# Side-chain swaps in a minibinder for an ArsR family regulator

The target is an ArsR family transcriptional regulator from Halobacteria.

Target sequence: MPTEIKRDGPENDDAYSDDAPLTHVFGESGKVKILSALLSERDHDLTISDIHKISGVARSTVYENIGELQEMGLVVKTRERGGSQMYQINTDNEIVDHISKVEELAFERLLELER

Starting binder sequence: QSALDEARKAVEEYMKEFPDNSSLNRELKRLLKVLAKREAKEESAEENAKFAARVRKSAEKAIRRYEFYEEIRKANQ

Folding the sequences together gives this model.
């Protein structure tokens, strides 16, 4: 049976943030969803608006949580663009390396399970 | 294992369409990794077909997500 492909994208479906492997390990907190979004887009820095769209977390919640992620060294500020601060997952941080491995293993486990 | 081979080929076809160092290509590569791990497990053909279908569905979701985010990035230019 062919799977119907949604045309609305992740923001309208919320399937990406709700299906993010880390949420299945740690719960669906805003912090976990923000980390998952930044990790999935690790090659790019993102504005608060980008993080909101990718994670499905309200802009106010992104703003409230991003500081703690920076304090833990998981996220870094990169640059300002058009008055907007950009953020990126900190791949130089060993904590991020281990979180990435947890995400990979959780992804594999979720594929083994019939969600 | 025909179903696993078909899924692998489908994912490889998608990777040819998006050959750059995109986030999509990274996600498709990890699907190839899980297919290889599954082939080593000696599961039944029926279970492998179910697994292969989940992999193809995951690849399709990844493609839709990538195309959506590329539109966002272009709109933010």
């Amino acid at each position: 049976m062919p799977t119907e492909i949604k045309r609305d994208g992740p923001e309208n479906d919320d399937a990406y943030s709700d299906d993010a492997p880390l949420t299945h390990v740690f719960g669906e907190s805003g912090k976990v969803k923000i980390l998952s979004a930044l990790l999935s887009e690790r090659d790019h820095d993102l504005t608060i608006s980008d993080i909101h769209k990718i994670s499905g977390v309200a802009r106010s919640t992104v703003y409230e949580n991003i500081g703690e992620l920076q304090e833990m060294g998981l996220v870094v500020k990169t640059r300002e663009r058009g008055g907007s601060q950009m953020y990126q997952i900190n791949t130089d941080n060993e904590i991020v390396d281990h979180i990435s491995k947890v995400e990979e293993l959780a992804f594999e486990r979720l594929l083994e399970l019939e969600r | 294992q025909s179903a696993l081979d078909e899924a692998r080929k489908a994912v490889e076809e998608y990777m040819k369409e998006f050959p750059d160092n995109s986030s999509l290509n990274r996600e498709l590569k990890r699907l190839l990794k899980v297919l290889a791990k599954r082939e080593a497990k000696e599961e039944s053909a029926e279970e492998n077909a179910k697994f292969a279908a989940r992999v193809r569905k995951s690849a399709e979701k990844a493609i839709r997500r990538y195309e959506f985010y590329e539109e966002i990035r272009k709109a933010n230019q």

All structures and binding outcomes described here are computed predictions, not measurements.

## K37->V and K41->T

Were the binder to take on K37->V and K41->T, it would be predicted to bind less well than the parent, the best design so far. Binder K37, on helix 2, forms a salt bridge with target E108, and K41, in the following loop, forms one with target E112. Valine and threonine are short and uncharged, and neither keeps a steady contact. The lost charge pairs probably explain the decline, though their shares cannot be separated.

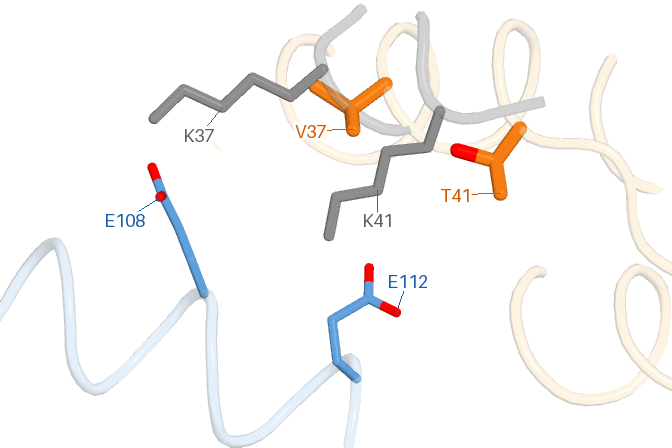
K37->V and K41->T beside target E108 and E112, with old side chains gray, new ones orange and target residues blue. These views use one predicted model apiece and draw its polar contacts as dashes; the description keeps to bonds found in a majority of the models.

## R30->H and K37->W

If R30->H and K37->W go ahead, the parent is predicted to be much the better binder. On helix 2, R30 pairs with target E103 and lies against F107. Histidine still meets F107, touches E104 and hydrogen-bonds to E108, but gives up the E103 bridge. Tryptophan rests against E108 without balancing its charge, and binder K33 loses its bridge to E104. The new contacts appear to be poor substitutes for charge pairing.

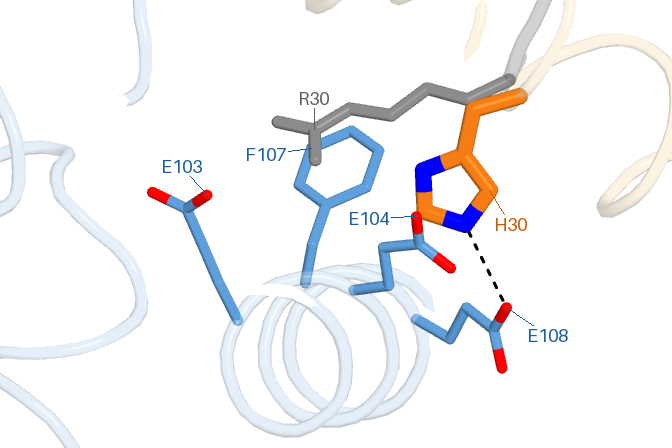
R30->H with target E103, E104, F107 and E108.

## R26->K and F51->R

The mutant with R26->K and F51->R is predicted to bind far more loosely than the parent. Binder R26, on helix 2, bridges to target D43 and lies alongside R42, while F51, on helix 3, covers target L111 and E112. The mutant cannot be placed reliably on the target, so its contacts are unknown. Putting a charge against leucine may be costly, as may shortening residue 26.

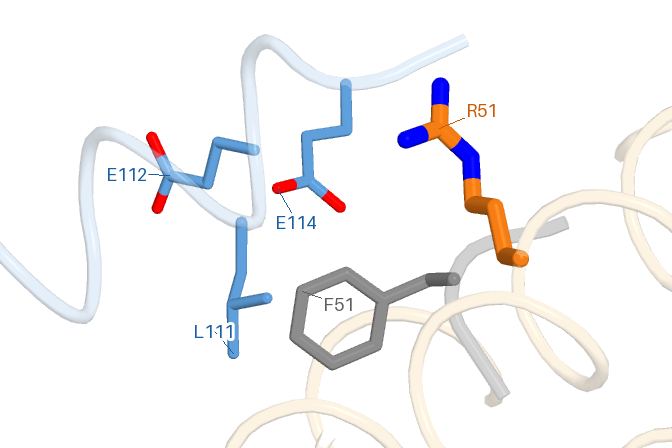
F51->R with target L111, E112 and E114.

## R26->Q and F51->Y

The binder receives R26->Q and F51->Y, and the predicted outcome is a decline in binding. Tyrosine keeps the phenylalanine's contacts with target L111 and E112, whereas neutral glutamine only grazes target D43. The missing salt bridge is the more visible explanation, but a cost from the tyrosine's hydroxyl cannot be excluded.

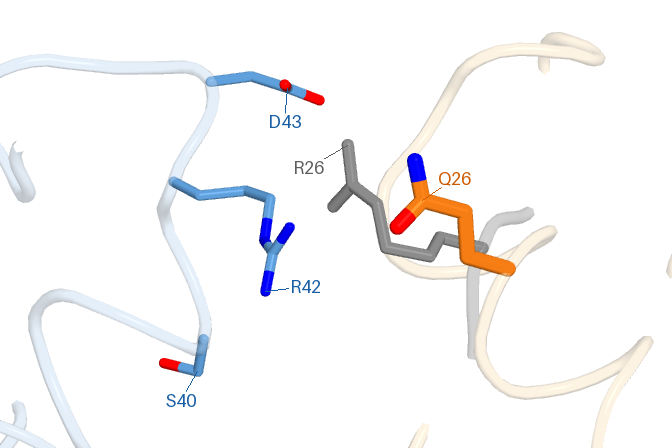
R26->Q with target S40, R42 and D43.

## K41->R

For the K41->R mutant, predicted binding is on par with the parent's. Arginine reproduces the lysine's salt bridge from the binder loop to target E112, suggesting that either long, positive side chain serves. A tie does not replace the parent, so K41 stays.

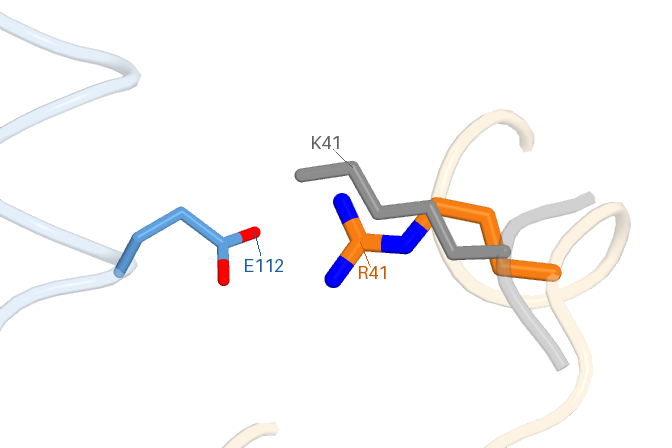
K41->R with target E112.

## Y69->R

Were the binder to take on Y69->R, no change in binding would be expected. Y69, on helix 3, rests against target E41 and I54. Arginine preserves those contacts and adds a salt bridge to E41. The lack of benefit may reflect the cost of drawing charged groups out of water.

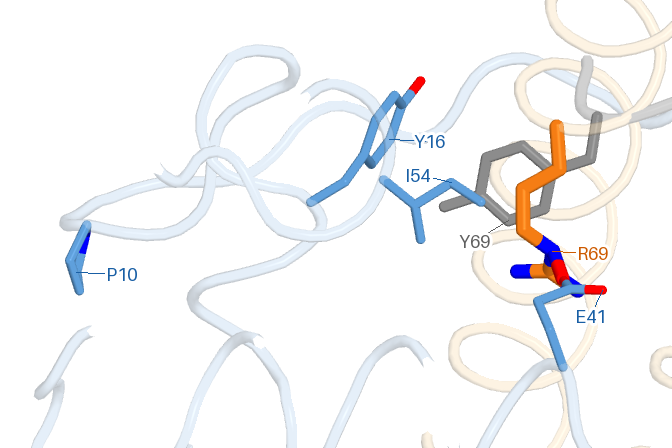
Y69->R with target P10, Y16, E41 and I54.

## R64->H

If R64->H goes ahead, the mutant is predicted to match the parent. Neither side chain at this helix 3 position holds a steady contact with the target, so the swap has little to disturb.

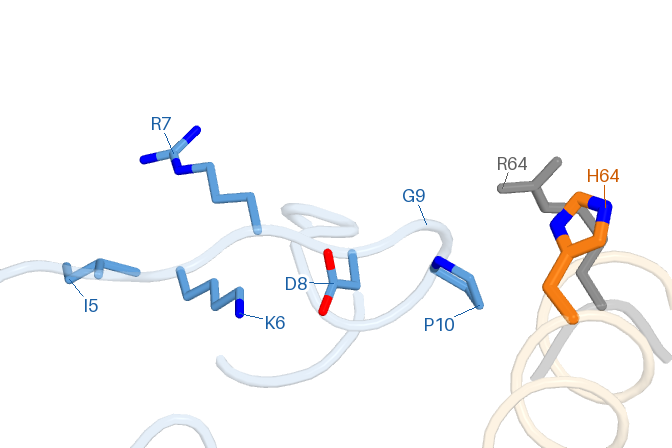
R64->H near target residues I5 through P10.

## R64->Q and Y69->L

With R64->Q and Y69->L, the binder is predicted to hold about as tightly as the parent. Glutamine merely brushes target Y16, and leucine takes over the tyrosine's contacts with target E41 and I54. Position 69 evidently does not need an aromatic ring to cover this surface.

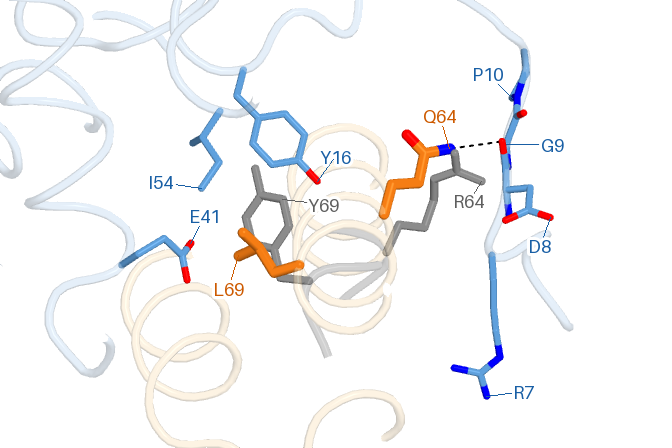
R64->Q and Y69->L with target R7 through P10, Y16, E41 and I54.

## K37->F

The swap K37->F is made, and the predicted outcome is a steep decline in binding. The salt bridge to target E108 disappears, and the ring only skims E112. Farther away, binder I72 loses contact with target K53. This swap isolates position 37 and agrees with the valine and tryptophan mutants: hydrophobic side chains seem unable to replace a positive charge facing these glutamates.

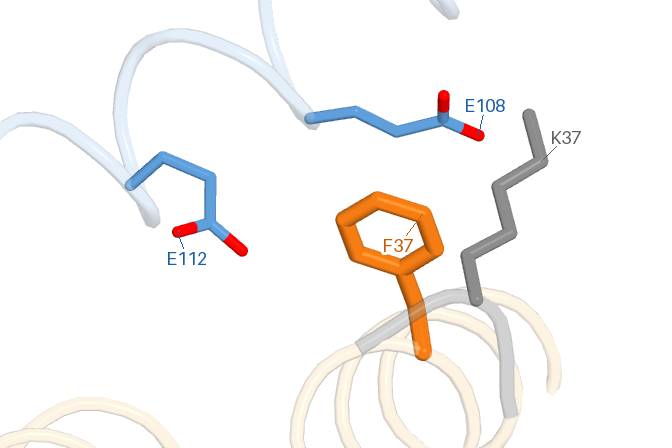
K37->F with target E108 and E112.

## S23->Y

For the S23->Y mutant, predicted binding is stronger than the parent's. The small serine, early in helix 2, scarcely reaches target S40 and E41. Tyrosine settles against S40, and binder Y69 gains a hydrogen bond to that same residue. The larger side chain probably fills out an underused part of the interface. This mutant becomes the parent.

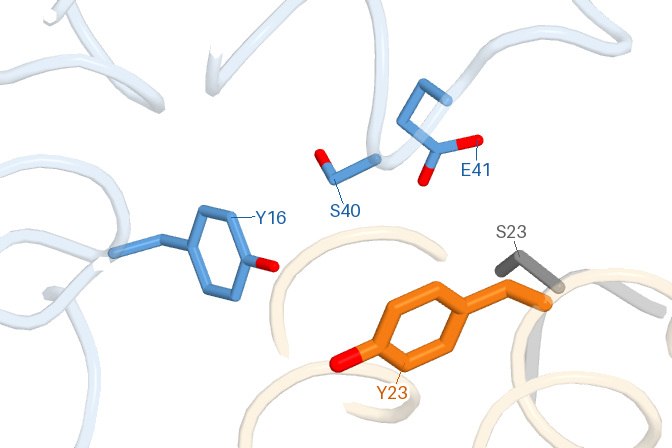
S23->Y with target Y16, S40 and E41.

## R30->K and R73->H

Were the binder to take on R30->K and R73->H, predicted binding would stay about the same. K30 remains against target F107 but loses the E103 bridge. On helix 3, H73 keeps the arginine's contact with target H44 and exchanges its salt bridge to E41 for a hydrogen bond. Binder K61 switches partners from target D19 to D18. The E103 bridge thus looks dispensable, at least while residue 30 stays positive.

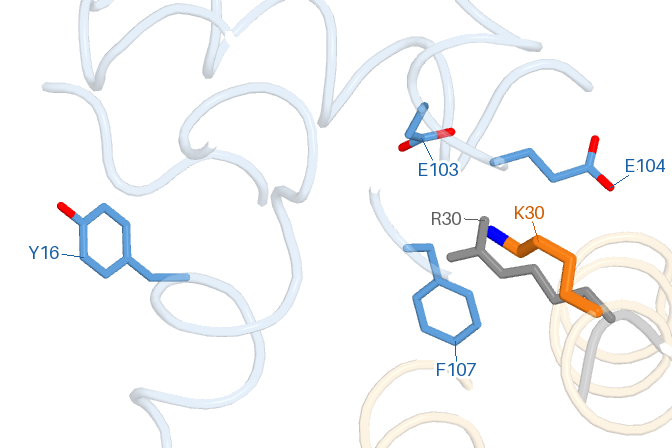
R30->K with target Y16, E103, E104 and F107.

## Y23->D and Y69->W

If Y23->D and Y69->W go ahead, the parent is predicted to remain the better binder by a wide margin. Aspartate leaves target S40 and hydrogen-bonds to H44 and the D43 backbone, but brings its negative charge close to E41 and D43. Tryptophan leaves S40 and E41, lying instead against target D50 and I54. Binder I72 loses contact with those residues, and binder N76 loses its hydrogen bond to D50. Repulsion and crowding are both plausible causes.

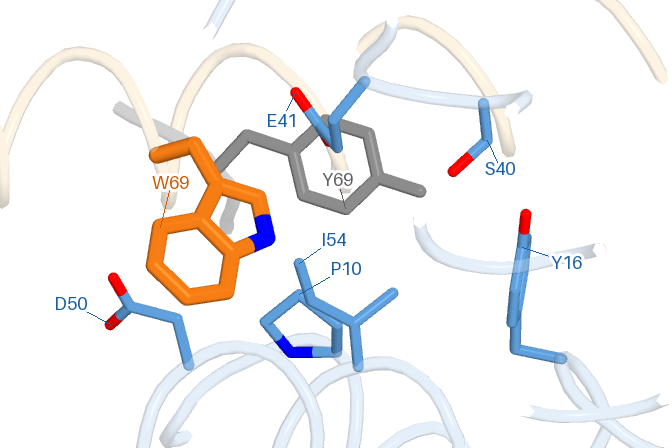
Y69->W with target P10, Y16, S40, E41, D50 and I54.

## L24->A and Y69->N

The mutant with L24->A and Y69->N is predicted to bind on par with the parent. Residue 24, on helix 2, has no lasting target contact in either form. Asparagine stays against target E41 and I54 and hydrogen-bonds to E41 in place of S40. Binder R73 gains contact with target L46, while binder S22 and F68 let go of D43 and K53. These small exchanges appear to balance.

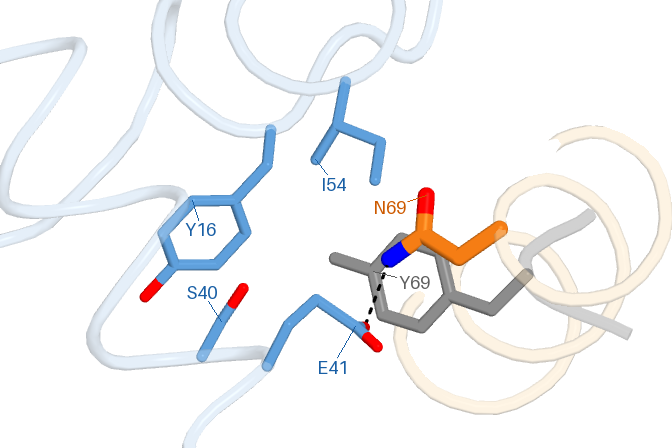
Y69->N with target Y16, S40, E41 and I54.

## K9->E

The binder receives K9->E, and no change in binding is predicted. Position 9 lies on helix 1, away from the target, which probably explains why even a charge reversal is tolerated.

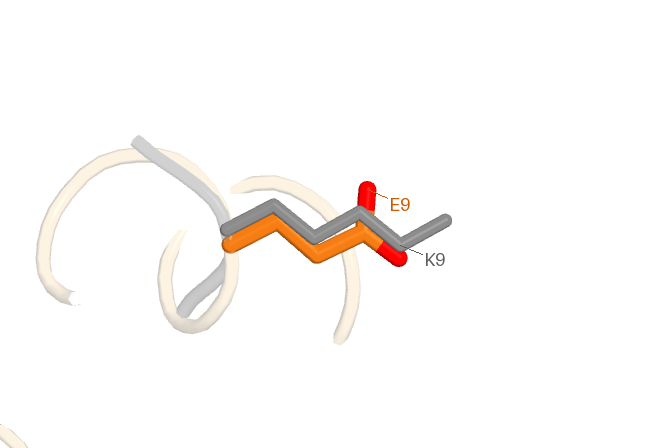
K9->E, with no target residue near enough to be drawn.

## A62->S

For the A62->S mutant, predicted binding is much weaker than the parent's. Neither residue at this helix 3 position makes steady contact with the target, and the only interface difference is that binder R64 now meets target I5. The contacts do not explain the result. Serine is more polar and less helix-favoring than alanine, so it may unsettle the binder's own structure.

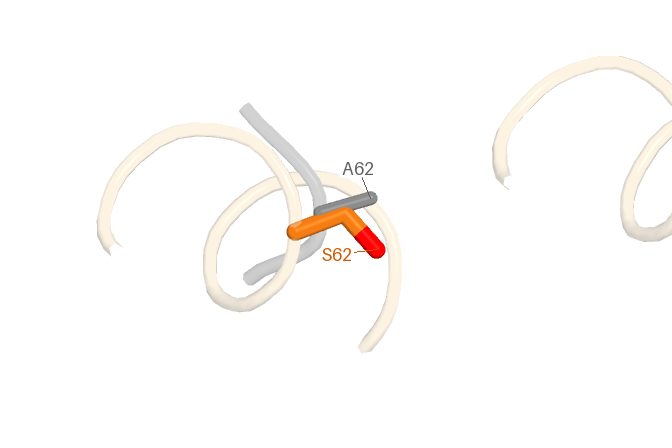
A62->S, with no target residue close enough to appear.

## S22->R

Were the binder to take on S22->R, a large loss of binding would be expected. S22, in the loop before helix 2, hydrogen-bonds to target D43. Arginine forms a salt bridge there instead, and binder R54 gains one with target E114. However, Y23 loses its contact with target S40, and Y69 loses its hydrogen bond to it. The long side chain may displace its neighbors at a cost the new bridges cannot repay.

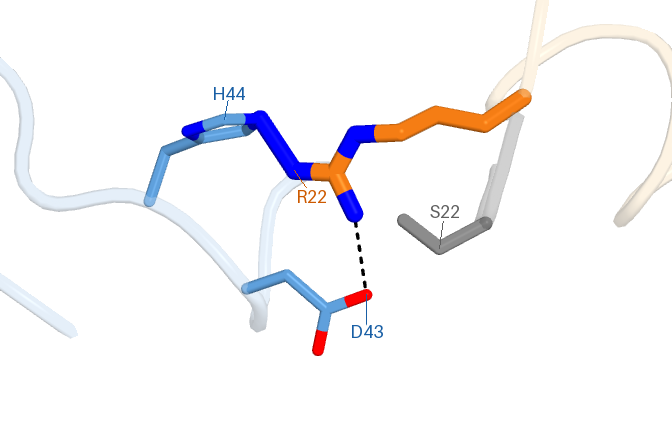
S22->R with target D43 and H44.

## R30->E

If R30->E goes ahead, the parent is predicted to be by far the stronger binder. Glutamate still touches target F107, but loses the E103 bridge and places a negative charge near E104 and E108. Binder Y23 gains contact with target R42, while K33 loses its bridge to E108, F68 its contact with K53, and Y69 its bond to S40. Since the lysine mutant tolerates losing the E103 bridge, charge reversal is the likelier cause.

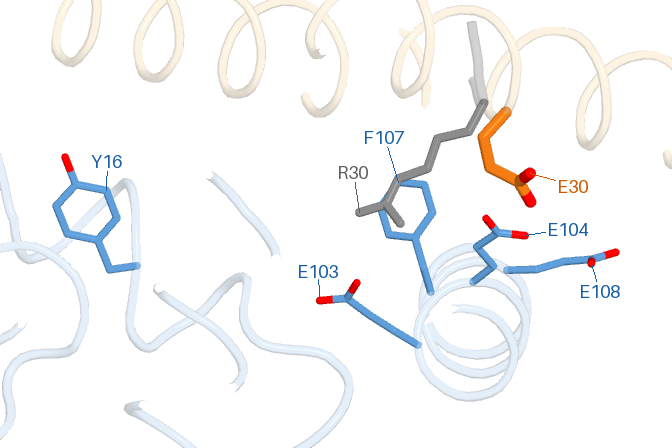
R30->E with target Y16, E103, E104, F107 and E108.

## S58->T and Y69->R

With S58->T and Y69->R, the binder is predicted to hold more tightly than the parent. On helix 3, S58 hardly reaches target F107 and L111, whereas threonine, with its extra methyl group, sits against F107. R69 keeps the hydrogen bond to target S40 and the contacts with E41 and I54, and adds a salt bridge to E41. Binder S22 loses its bond to D43, and I72 its contact with I54.

Y69->R alone makes no predicted difference in the starting design, which hints at a role for threonine. That design lacks Y23, however, so neither swap can be given sole credit. Both are kept.

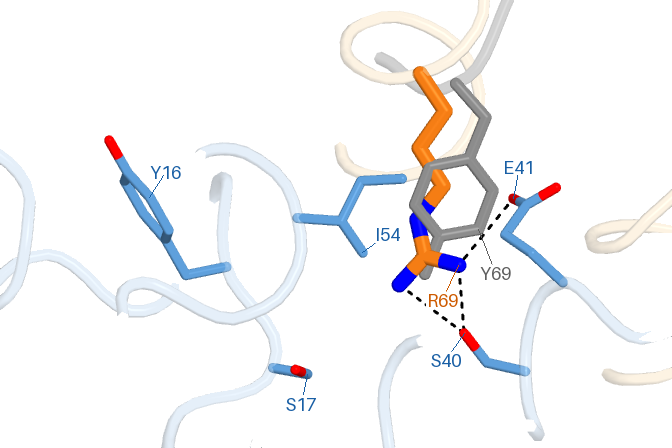
Y69->R with target Y16, S17, S40, E41 and I54.

## The resulting design

The best design overall carries S23->Y, S58->T and Y69->R. It is predicted to bind far better than the starting binder, and its interface is modelled with confidence.

Final binder sequence: QSALDEARKAVEEYMKEFPDNSYLNRELKRLLKVLAKREAKEESAEENAKFAARVRKTAEKAIRRYEFREEIRKANQ

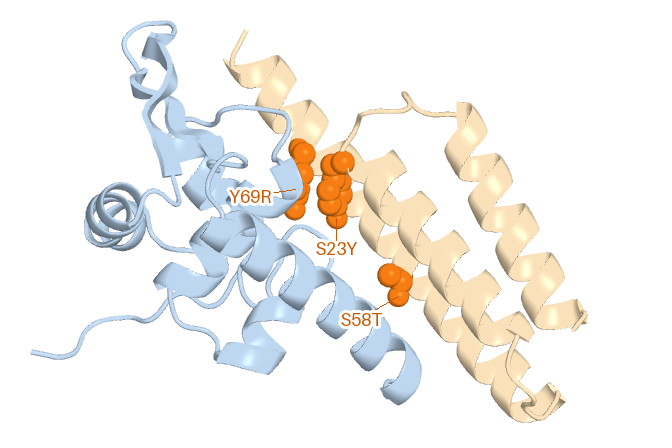
The whole final complex, with the target pale blue, the binder pale orange and side chains that differ from the start as orange spheres.

## What this target wants from a binder

The predictions favor long, positive side chains along binder helix 2 and the loop after it. R30, K33, K37, R38 and K41 face the target's acidic run of E103, E104, E108 and E112, while R26 pairs with D43. The evidence from single swaps is clearest at 30 and 37. Lysine and arginine look interchangeable at 41, and perhaps at 30.

Among these charges lies a nonpolar patch, target F107 and L111, covered by binder L31, V34, F51 and T58. The predictions support retaining hydrophobic surface here, although L31 and V34 are untested and F51 changes only in paired swaps.

Around target S40 and E41, the predictions favor tyrosine at binder position 23 beside a small residue at 22. Position 69 accepts tyrosine, leucine, asparagine or arginine, each touching E41 and I54, with arginine also pairing with E41. Positions 9, 24 and 64 appear permissive.

The predictions argue against a negative charge at 30, hydrophobic replacements at 37, arginine at 22 and serine at 62, even though 62 lies outside the interface. They also disfavor aspartate at 23 combined with tryptophan at 69, and the tested pairs that replace R26 and F51. An added salt bridge is no guarantee of tighter predicted binding, and looks most promising when the surrounding fit is preserved.